# Mutating a nanobody against a BTB domain-containing protein

The target is a BTB domain-containing protein from the spider superfamily Araneoidea, and the sequence used here may be a single domain of it. The site is a largely helical surface where hydrophobic side chains lie among charged and polar ones.

Target sequence: MKENRDNKVNITDLTPQVFKTMLTYIYSGKTGELTVQSAGELLFAADKYELLDLKRVCCDKLKSCISVENVLKTLVLGYLHDKDLKMFAMDFICNSCEEFEALEKTTEWKNLREKIPSLAMDVLTGLVKSKDKKLKRYK

The binder is a nanobody of 115 residues, which starts as: QVQLQESGGGLVQAGGSLRLSCAASGSSVSSKYTTWYRQAPGKQREWVATMFNNGSIFYASSVEGRFTLSRDNAKNTVYLQMNSLKPEDTAVYYCNLNKGKRHYWGQGTQVTVSS

The predicted pose of the binder on its target:
Amino acid sequence: MKENRDNKVNITDLTPQVFKTMLTYIYSGKTGELTVQSAGELLFAADKYELLDLKRVCCDKLKSCISVENVLKTLVLGYLHDKDLKMFAMDFICNSCEEFEALEKTTEWKNLREKIPSLAMDVLTGLVKSKDKKLKRYK
Amino acid sequence: QVQLQESGGGLVQAGGSLRLSCAASGSSVSSKYTTWYRQAPGKQREWVATMFNNGSIFYASSVEGRFTLSRDNAKNTVYLQMNSLKPEDTAVYYCNLNKGKRHYWGQGTQVTVSS
Repeated sequence: MKENRDNKVNITDLTPQVFKTMLTYIYSGKTGELTVQSAGELLFAADKYELLDLKRVCCDKLKSCISVENVLKTLVLGYLHDKDLKMFAMDFICNSCEEFEALEKTTEWKNLREKIPSLAMDVLTGLVKSKDKKLKRYK
Repeated sequence: QVQLQESGGGLVQAGGSLRLSCAASGSSVSSKYTTWYRQAPGKQREWVATMFNNGSIFYASSVEGRFTLSRDNAKNTVYLQMNSLKPEDTAVYYCNLNKGKRHYWGQGTQVTVSS
């Protein structure tokens, strides 16, 4: 966790809505209704300020809404903030191998390869291992 | 043609256990993944747990350590073992089977946990 300086929330680091939701959580233990977008933003705040239960709430929401359209962003969020979320997103990708061709063409995949090449390699390795196991099951 | 049937719900005292079943017909439970959701009256549907085809299992934080997913491919059934039940676990429980781009839902089974 960051030091005492990080206990003073800088409003410019968080949108007003993320800040309000975080305050609501601190006072009530509840976040209200989250979207995929707001859960990701709140996860950043929760991880930065070591609000572990809020982190779990955000990760549960992201897992609940996992889809081909959001899985790469969710994978990056897991890589940065939560290993369990990363593993969840990885398993989703590997069990949706027929859809990887579409993911590979996205800006999100290109950015991943450029900025976090080790994670992109992990995705490709996982896809190869998944296909090997499927071939053995067909026999 | 794909049909899912949840069963095993009922009334149980806090601290008790139930095992829910999701039996599939017209499709294999070894599809892409199986998910359990629950919904209490007046609340949004809540994710409970997901099992992927590779055997990986993930739980919502509210149930982790108390609930266990398993699968019996011969019976084409997924089970949710629910231990140490609490009143906040009261809900209608639904299973969801994802096959490609299609999602299949059961009708739900009611779980009621009394204090």

Residues are numbered sequentially along each chain, not by an antibody scheme. All structures and binding changes are computed from predicted interfaces, not measured.

Of the binder's three recognition loops, CDR1 initially meets target Phe92 and Ser96, while CDR2 lies along the stretch from target Asp84 to Asn95. The framework rests against target Asp60 and its neighbours. Each mutant is made from, and compared with, the best design so far, called the template.

## 1. F58A

F58A is predicted to weaken binding to the target greatly. In CDR2, Phe58 lies against target Asp84, Met87, Phe88 and Asp91. Alanine probably leaves this surface uncovered, and the mutant cannot be placed reliably. The template stays.

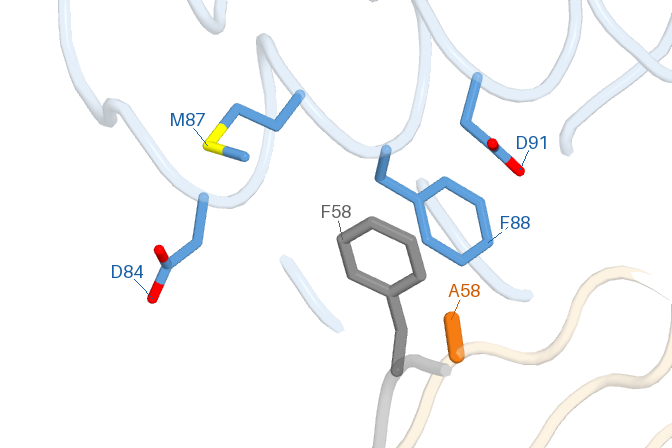
F58A beside target Asp84, Met87, Phe88 and Asp91, with the old side chain gray, the new one orange and target residues blue. The close-ups each come from a single predicted structure, whose polar contacts are dashed; the text follows the consensus of the predictions, so the two can differ.

## 2. T50S and S56K

T50S with S56K leaves the binder's modelled hold on the target far looser, so neither is kept. In CDR2, Thr50 rests on target Phe88 and Ser56 hydrogen-bonds to target Asp91. Their replacements only graze these partners, and lysine forms no salt bridge despite its charge. Either loss could be responsible.

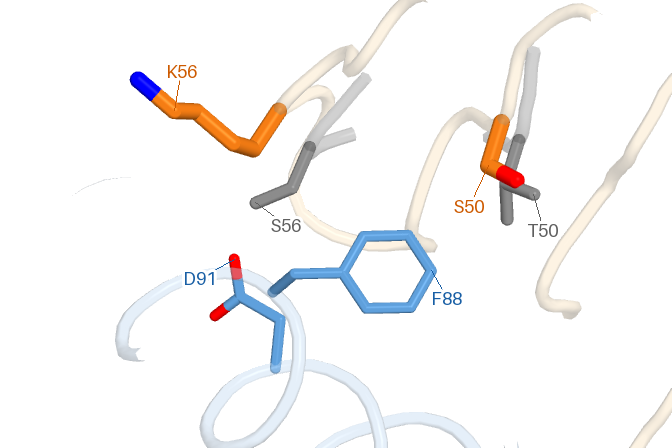
T50S and S56K with target Phe88 and Asp91.

## 3. F58V

In the F58V mutant, the predicted bond with the target is far weaker than in the template. No dependable binding geometry emerges. Valine is hydrophobic but probably too short to cover target Met87 and Phe88 as the ring does, and the binder keeps Phe58.

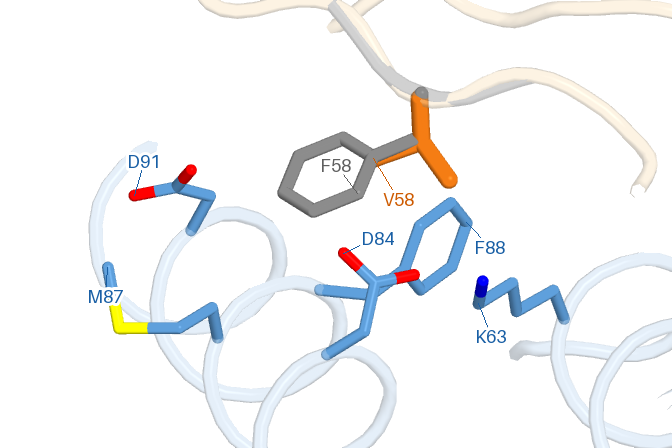
F58V laid onto the template's pose, near target Asp84, Met87, Phe88 and Asp91.

## 4. F52R

In silico, F52R should sharply lower affinity for the target. Phe52 of CDR2 sits against target Phe88, Asp91 and Phe92. Arginine could in principle pair with the aspartate, but its charged tip may suit the two rings poorly. The mutant finds no convincing orientation and is dropped.

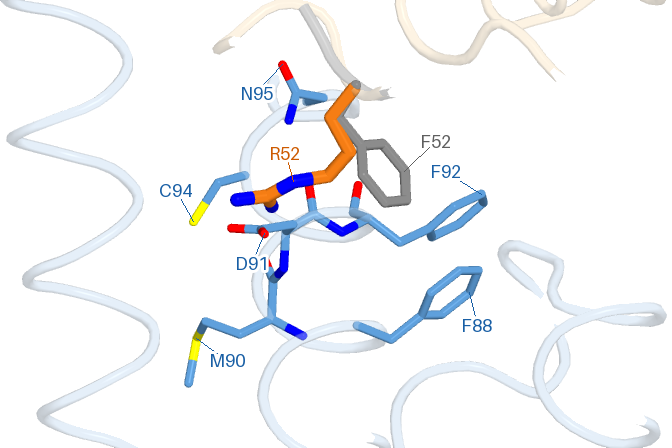
F52R laid onto the template's pose, near target Phe88, Asp91 and Phe92.

## 5. F52L

For the F52L mutant, the interface is predicted to bind far worse. Its position on the target is uncertain even though leucine is nonpolar, which suggests that target Phe88 and Phe92 call for a broad, flat ring. Binder Phe52 stays.

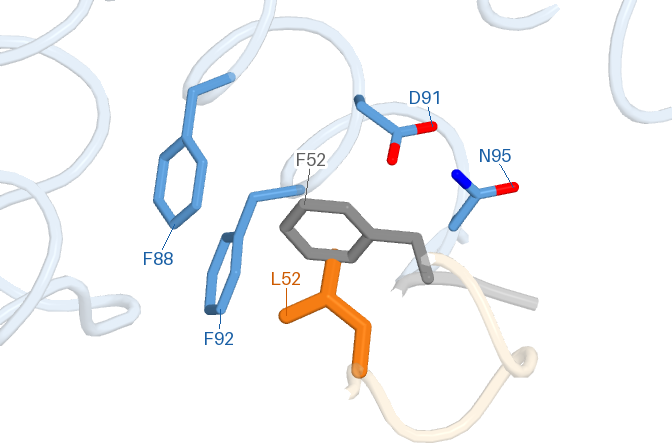
F52L with target Phe88, Asp91, Phe92 and Asn95.

## 6. K32N

Consider K32N, which improves predicted binding. This CDR1 position touches target Ser96 as either lysine or asparagine. A shorter, neutral side chain may sit more comfortably there, but the contacts do not explain the gain. K32N enters the template.

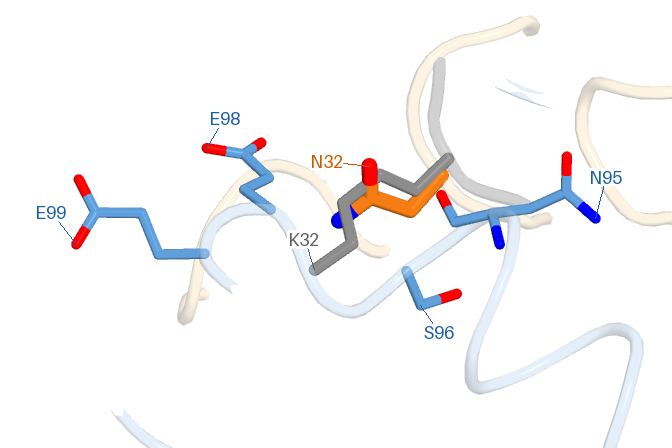
K32N with target Asn95, Ser96, Glu98 and Glu99.

## 7. F52V and N54H

Together, F52V and N54H are expected to weaken binding severely. In the template's CDR2, Phe52 now also reaches target Asn95, while Asn54 touches that residue and hydrogen-bonds to target Asp91. The mutant has no trustworthy placement and is discarded. Losing the ring is a plausible cause, though histidine may contribute.

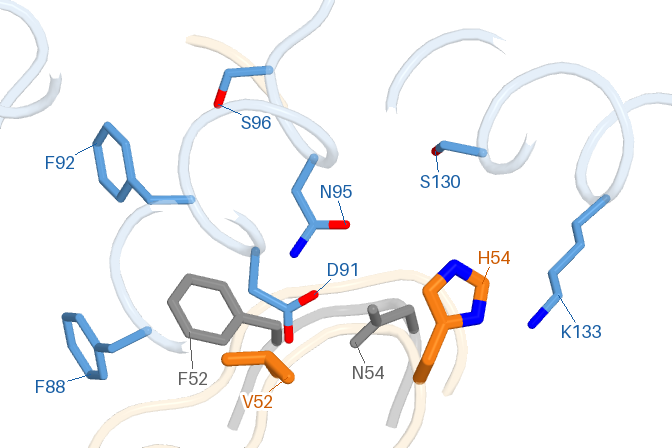
F52V and N54H with target Phe88, Asp91, Phe92 and Asn95.

## 8. F52L and G100Y

F52L with G100Y leaves the computed hold far looser than the template's. Gly100 of CDR3 only brushes target Glu98, and the mutant complex is too uncertain to show where tyrosine goes. F52L was damaging alone, so it may suffice to explain this result. Neither mutation is kept.

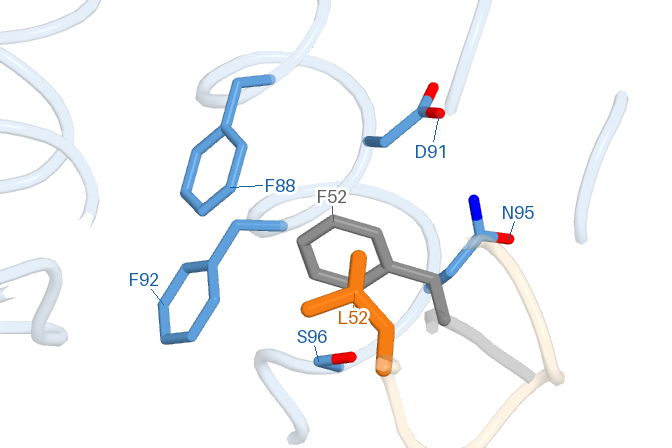
F52L with target Phe88, Asp91, Phe92, Asn95 and Ser96.

## 9. N53E and G100Y

With N53E and G100Y, the modelled bond is about as strong as in the template, which is retained. In CDR2, Asn53 lies against target Asn95, whereas glutamate scarcely reaches it. In CDR3, Tyr100 gains a contact with target Val68. The loss and gain may cancel, or both may matter little.

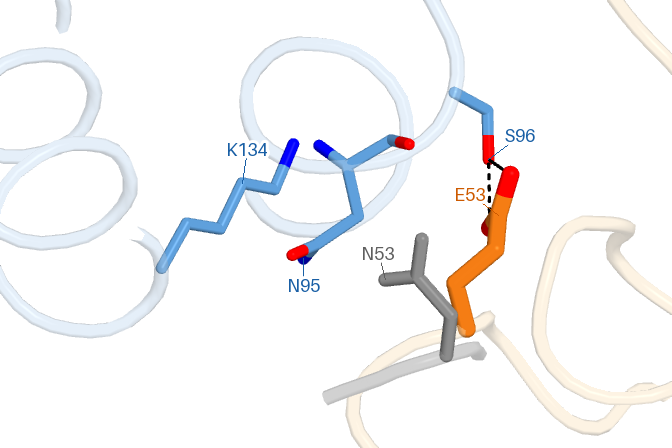
N53E with target Asn95, Ser96 and Lys134.

## 10. Y33F

In silico, Y33F should lower affinity for the target. Tyr33 of CDR1 contacts target Phe92 and Ser96. Phenylalanine, lacking the hydroxyl, keeps the first partner and trades the second for Asn95, while binder Lys101 comes to touch target Glu99. These contacts offer no clear reason for the decline, and the template stands.

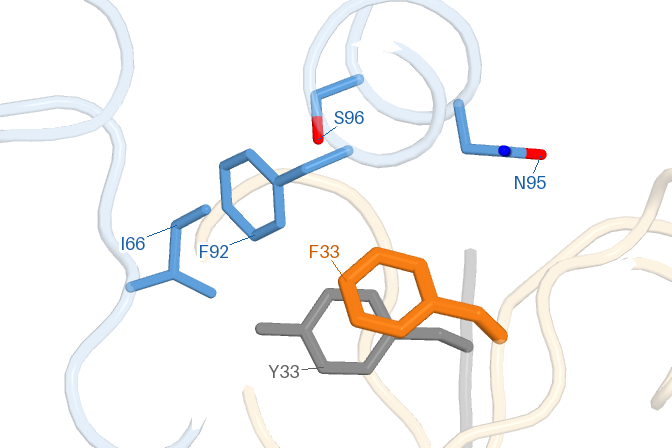
Y33F with target Ile66, Phe92, Asn95 and Ser96.

## 11. N54D

For the N54D mutant, the modelled interface binds far worse. Binder Asn54 hydrogen-bonds to target Asp91, and aspartate puts a negative charge beside that carboxylate instead. Repulsion probably outweighs the new hydrogen bond to target Asn95. The template keeps its asparagine.

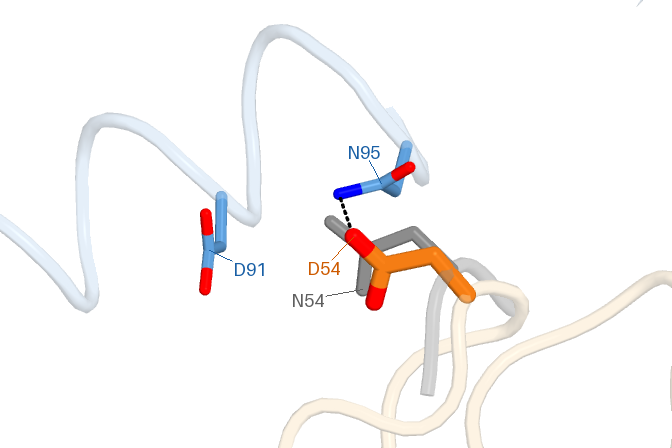
N54D with target Asp91 and Asn95.

## 12. Y33I

Consider Y33I, which improves computed binding and joins the template. Isoleucine contacts target Phe92 and Asn95, just as phenylalanine did, so the move away from target Ser96 cannot alone explain the gain. Here, however, Lys101 of CDR3 also settles against target Val68 and forms a salt bridge with target Glu69. The smaller, branched side chain may let that loop fit better.

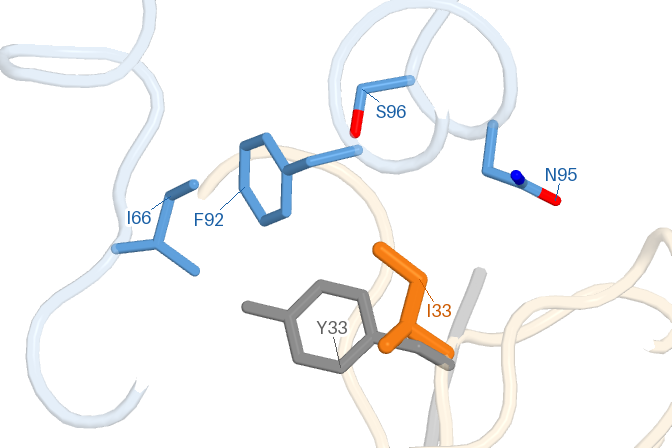
Y33I with target Ile66, Phe92, Asn95 and Ser96.

## 13. F52L and S56A

F52L combined with S56A greatly weakens predicted binding. CDR2 gives up both the ring facing target Phe88 and Phe92 and the hydroxyl bonded to target Asp91, and no reliable complex results. Since F52L is harmful by itself, alanine's effect cannot be judged. The template is unchanged.

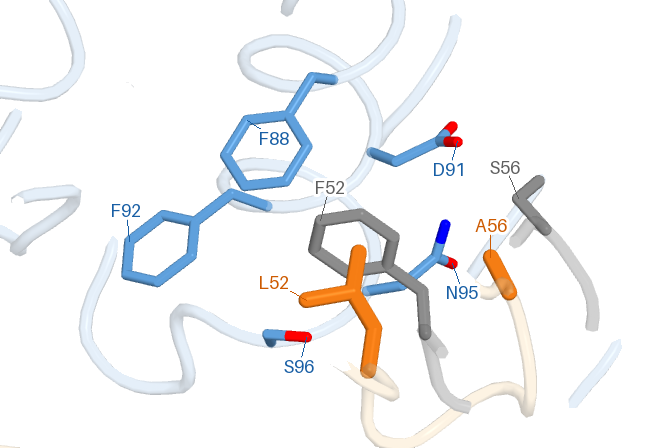
F52L and S56A with target Phe88, Asp91, Phe92 and Asn95.

## 14. F52N

F52N leaves the predicted hold on the target much looser, and is set aside. The binder's orientation is again unresolved. A small polar amide presumably cannot replace a ring against target Phe88 and Phe92, in keeping with the other nonaromatic substitutions here.

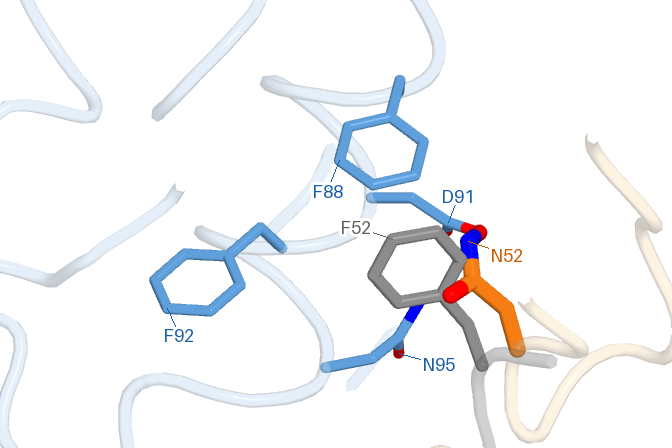
F52N with target Phe88, Asp91, Phe92 and Asn95.

## 15. S56R and K101R

With S56R and K101R, the computed bond is stronger than in the template, and both mutations are carried forward. Binder Arg56 replaces serine's hydrogen bond to target Asp91 with a salt bridge and lies against target Met87. Binder Arg101 keeps lysine's contacts with target Val68 and Glu69, adding packing and a salt bridge with target Glu99. Binder Ser31 also gains a backbone hydrogen bond to target Asn95.

Arginine's broad, positive tip seems well suited to these carboxylates, although neither mutation can be credited separately. The earlier lysine at binder position 56 formed no such bridge, but it came with T50S, which clouds the comparison.

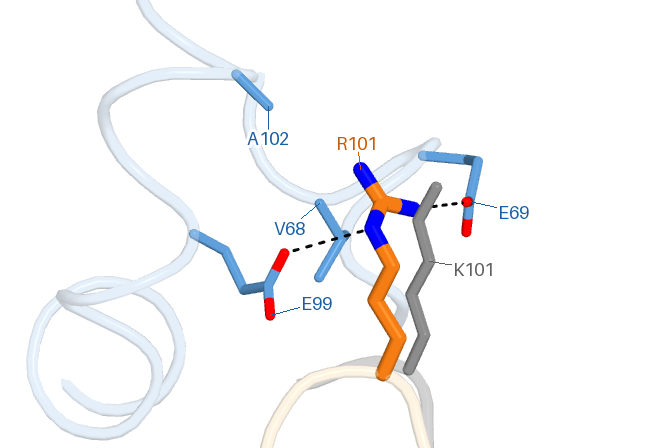
K101R with target Val68, Glu69 and Glu99.

## 16. I33N and F58V

In silico, I33N with F58V should lower affinity drastically. The pair puts a polar group where binder Ile33 meets target Phe92, and removes the ring covering target Met87 and Phe88. The mutant lacks a credible placement and is dropped. F58V was costly alone, so the share due to I33N is unknown.

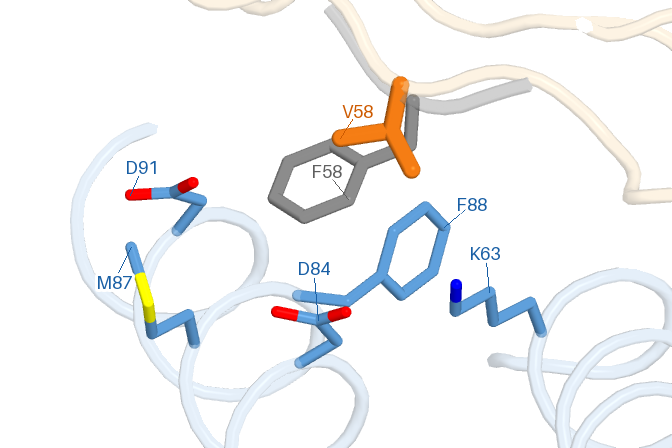
F58V with target Asp84, Met87 and Phe88.

## 17. F58K

For the F58K mutant, the interface is expected to bind far worse. Lysine forms a salt bridge with target Asp84 and still touches target Phe88, but loses target Met87, and the binder shifts. Binder Ile33, Tyr37 and Asn54 gain contacts with target Ser96, Ser64 and Asn95, respectively. Meanwhile, binder Ser31 and Ile33 lose their interactions with target Asn95, and binder Gln44 loses its hydrogen bond to target Glu33. A charge pair apparently cannot repay the loss of the ring, and the template stays.

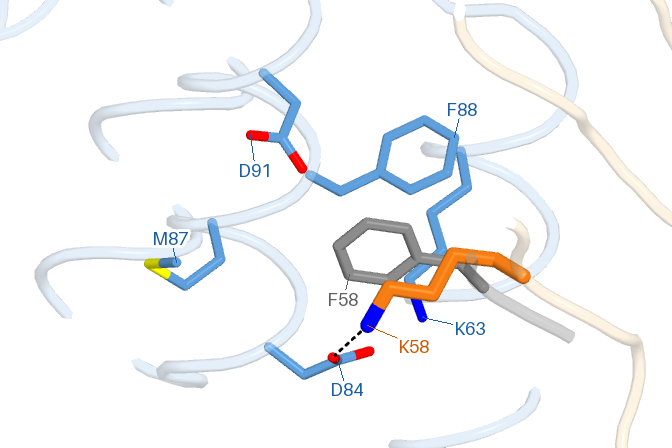
F58K with target Lys63, Asp84, Met87 and Phe88.

## 18. S31T

Consider S31T, which leaves predicted binding essentially alone. This CDR1 position makes a backbone hydrogen bond to target Asn95 with either residue, so the added methyl group probably matters little. The template keeps serine.

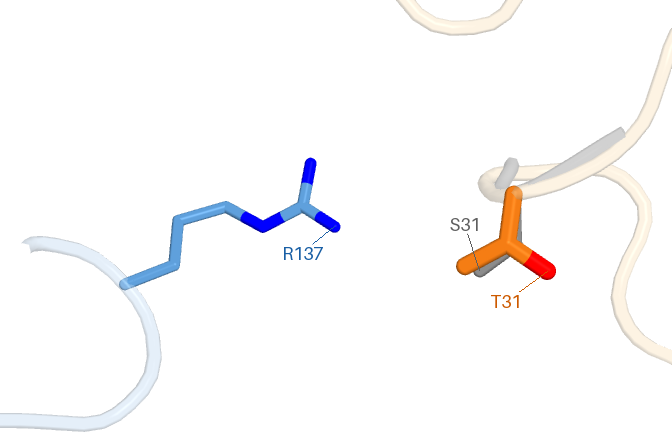
S31T with target Arg137.

## The final design and what the target wants

The best design carries K32N, Y33I, S56R and K101R. It is predicted to bind far better than the starting nanobody, and its interface is modelled with confidence.

Final sequence: QVQLQESGGGLVQAGGSLRLSCAASGSSVSSNITTWYRQAPGKQREWVATMFNNGRIFYASSVEGRFTLSRDNAKNTVYLQMNSLKPEDTAVYYCNLNKGRRHYWGQGTQVTVSS

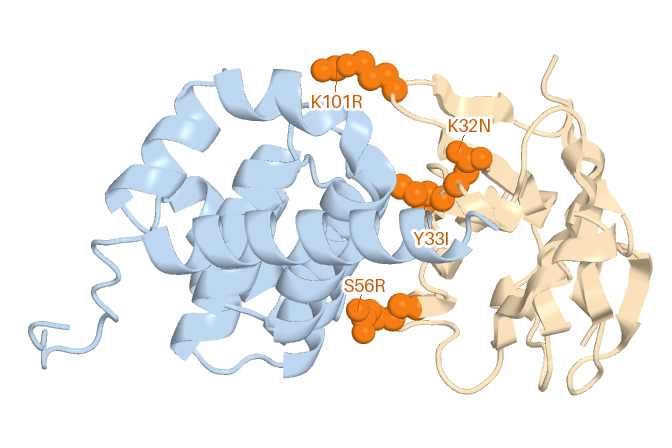
The whole final complex, with the target pale blue, the binder pale orange and side chains that differ from the start as orange spheres.

The predictions favor an aromatic core, with binder Phe52 against target Phe88 and Phe92, and binder Phe58 against target Met87 and Phe88. In CDR1, they prefer compact, hydrophobic isoleucine to a ring at position 33, and asparagine to lysine at 32.

Around this core, they favor partners for the target's acidic groups: neutral Asn54 on the binder to hydrogen-bond with target Asp91, and arginines at binder positions 56 and 101, tested only together, to pair with target Asp91, Glu69 and Glu99. Framework residues Tyr37, Gln44, Trp47, Ser61 and Glu64 also contact the target, but their importance is untested.

The changes to avoid are a negative charge beside target Asp91 and the loss of either core ring, for which every replacement tried brings a large predicted loss of binding.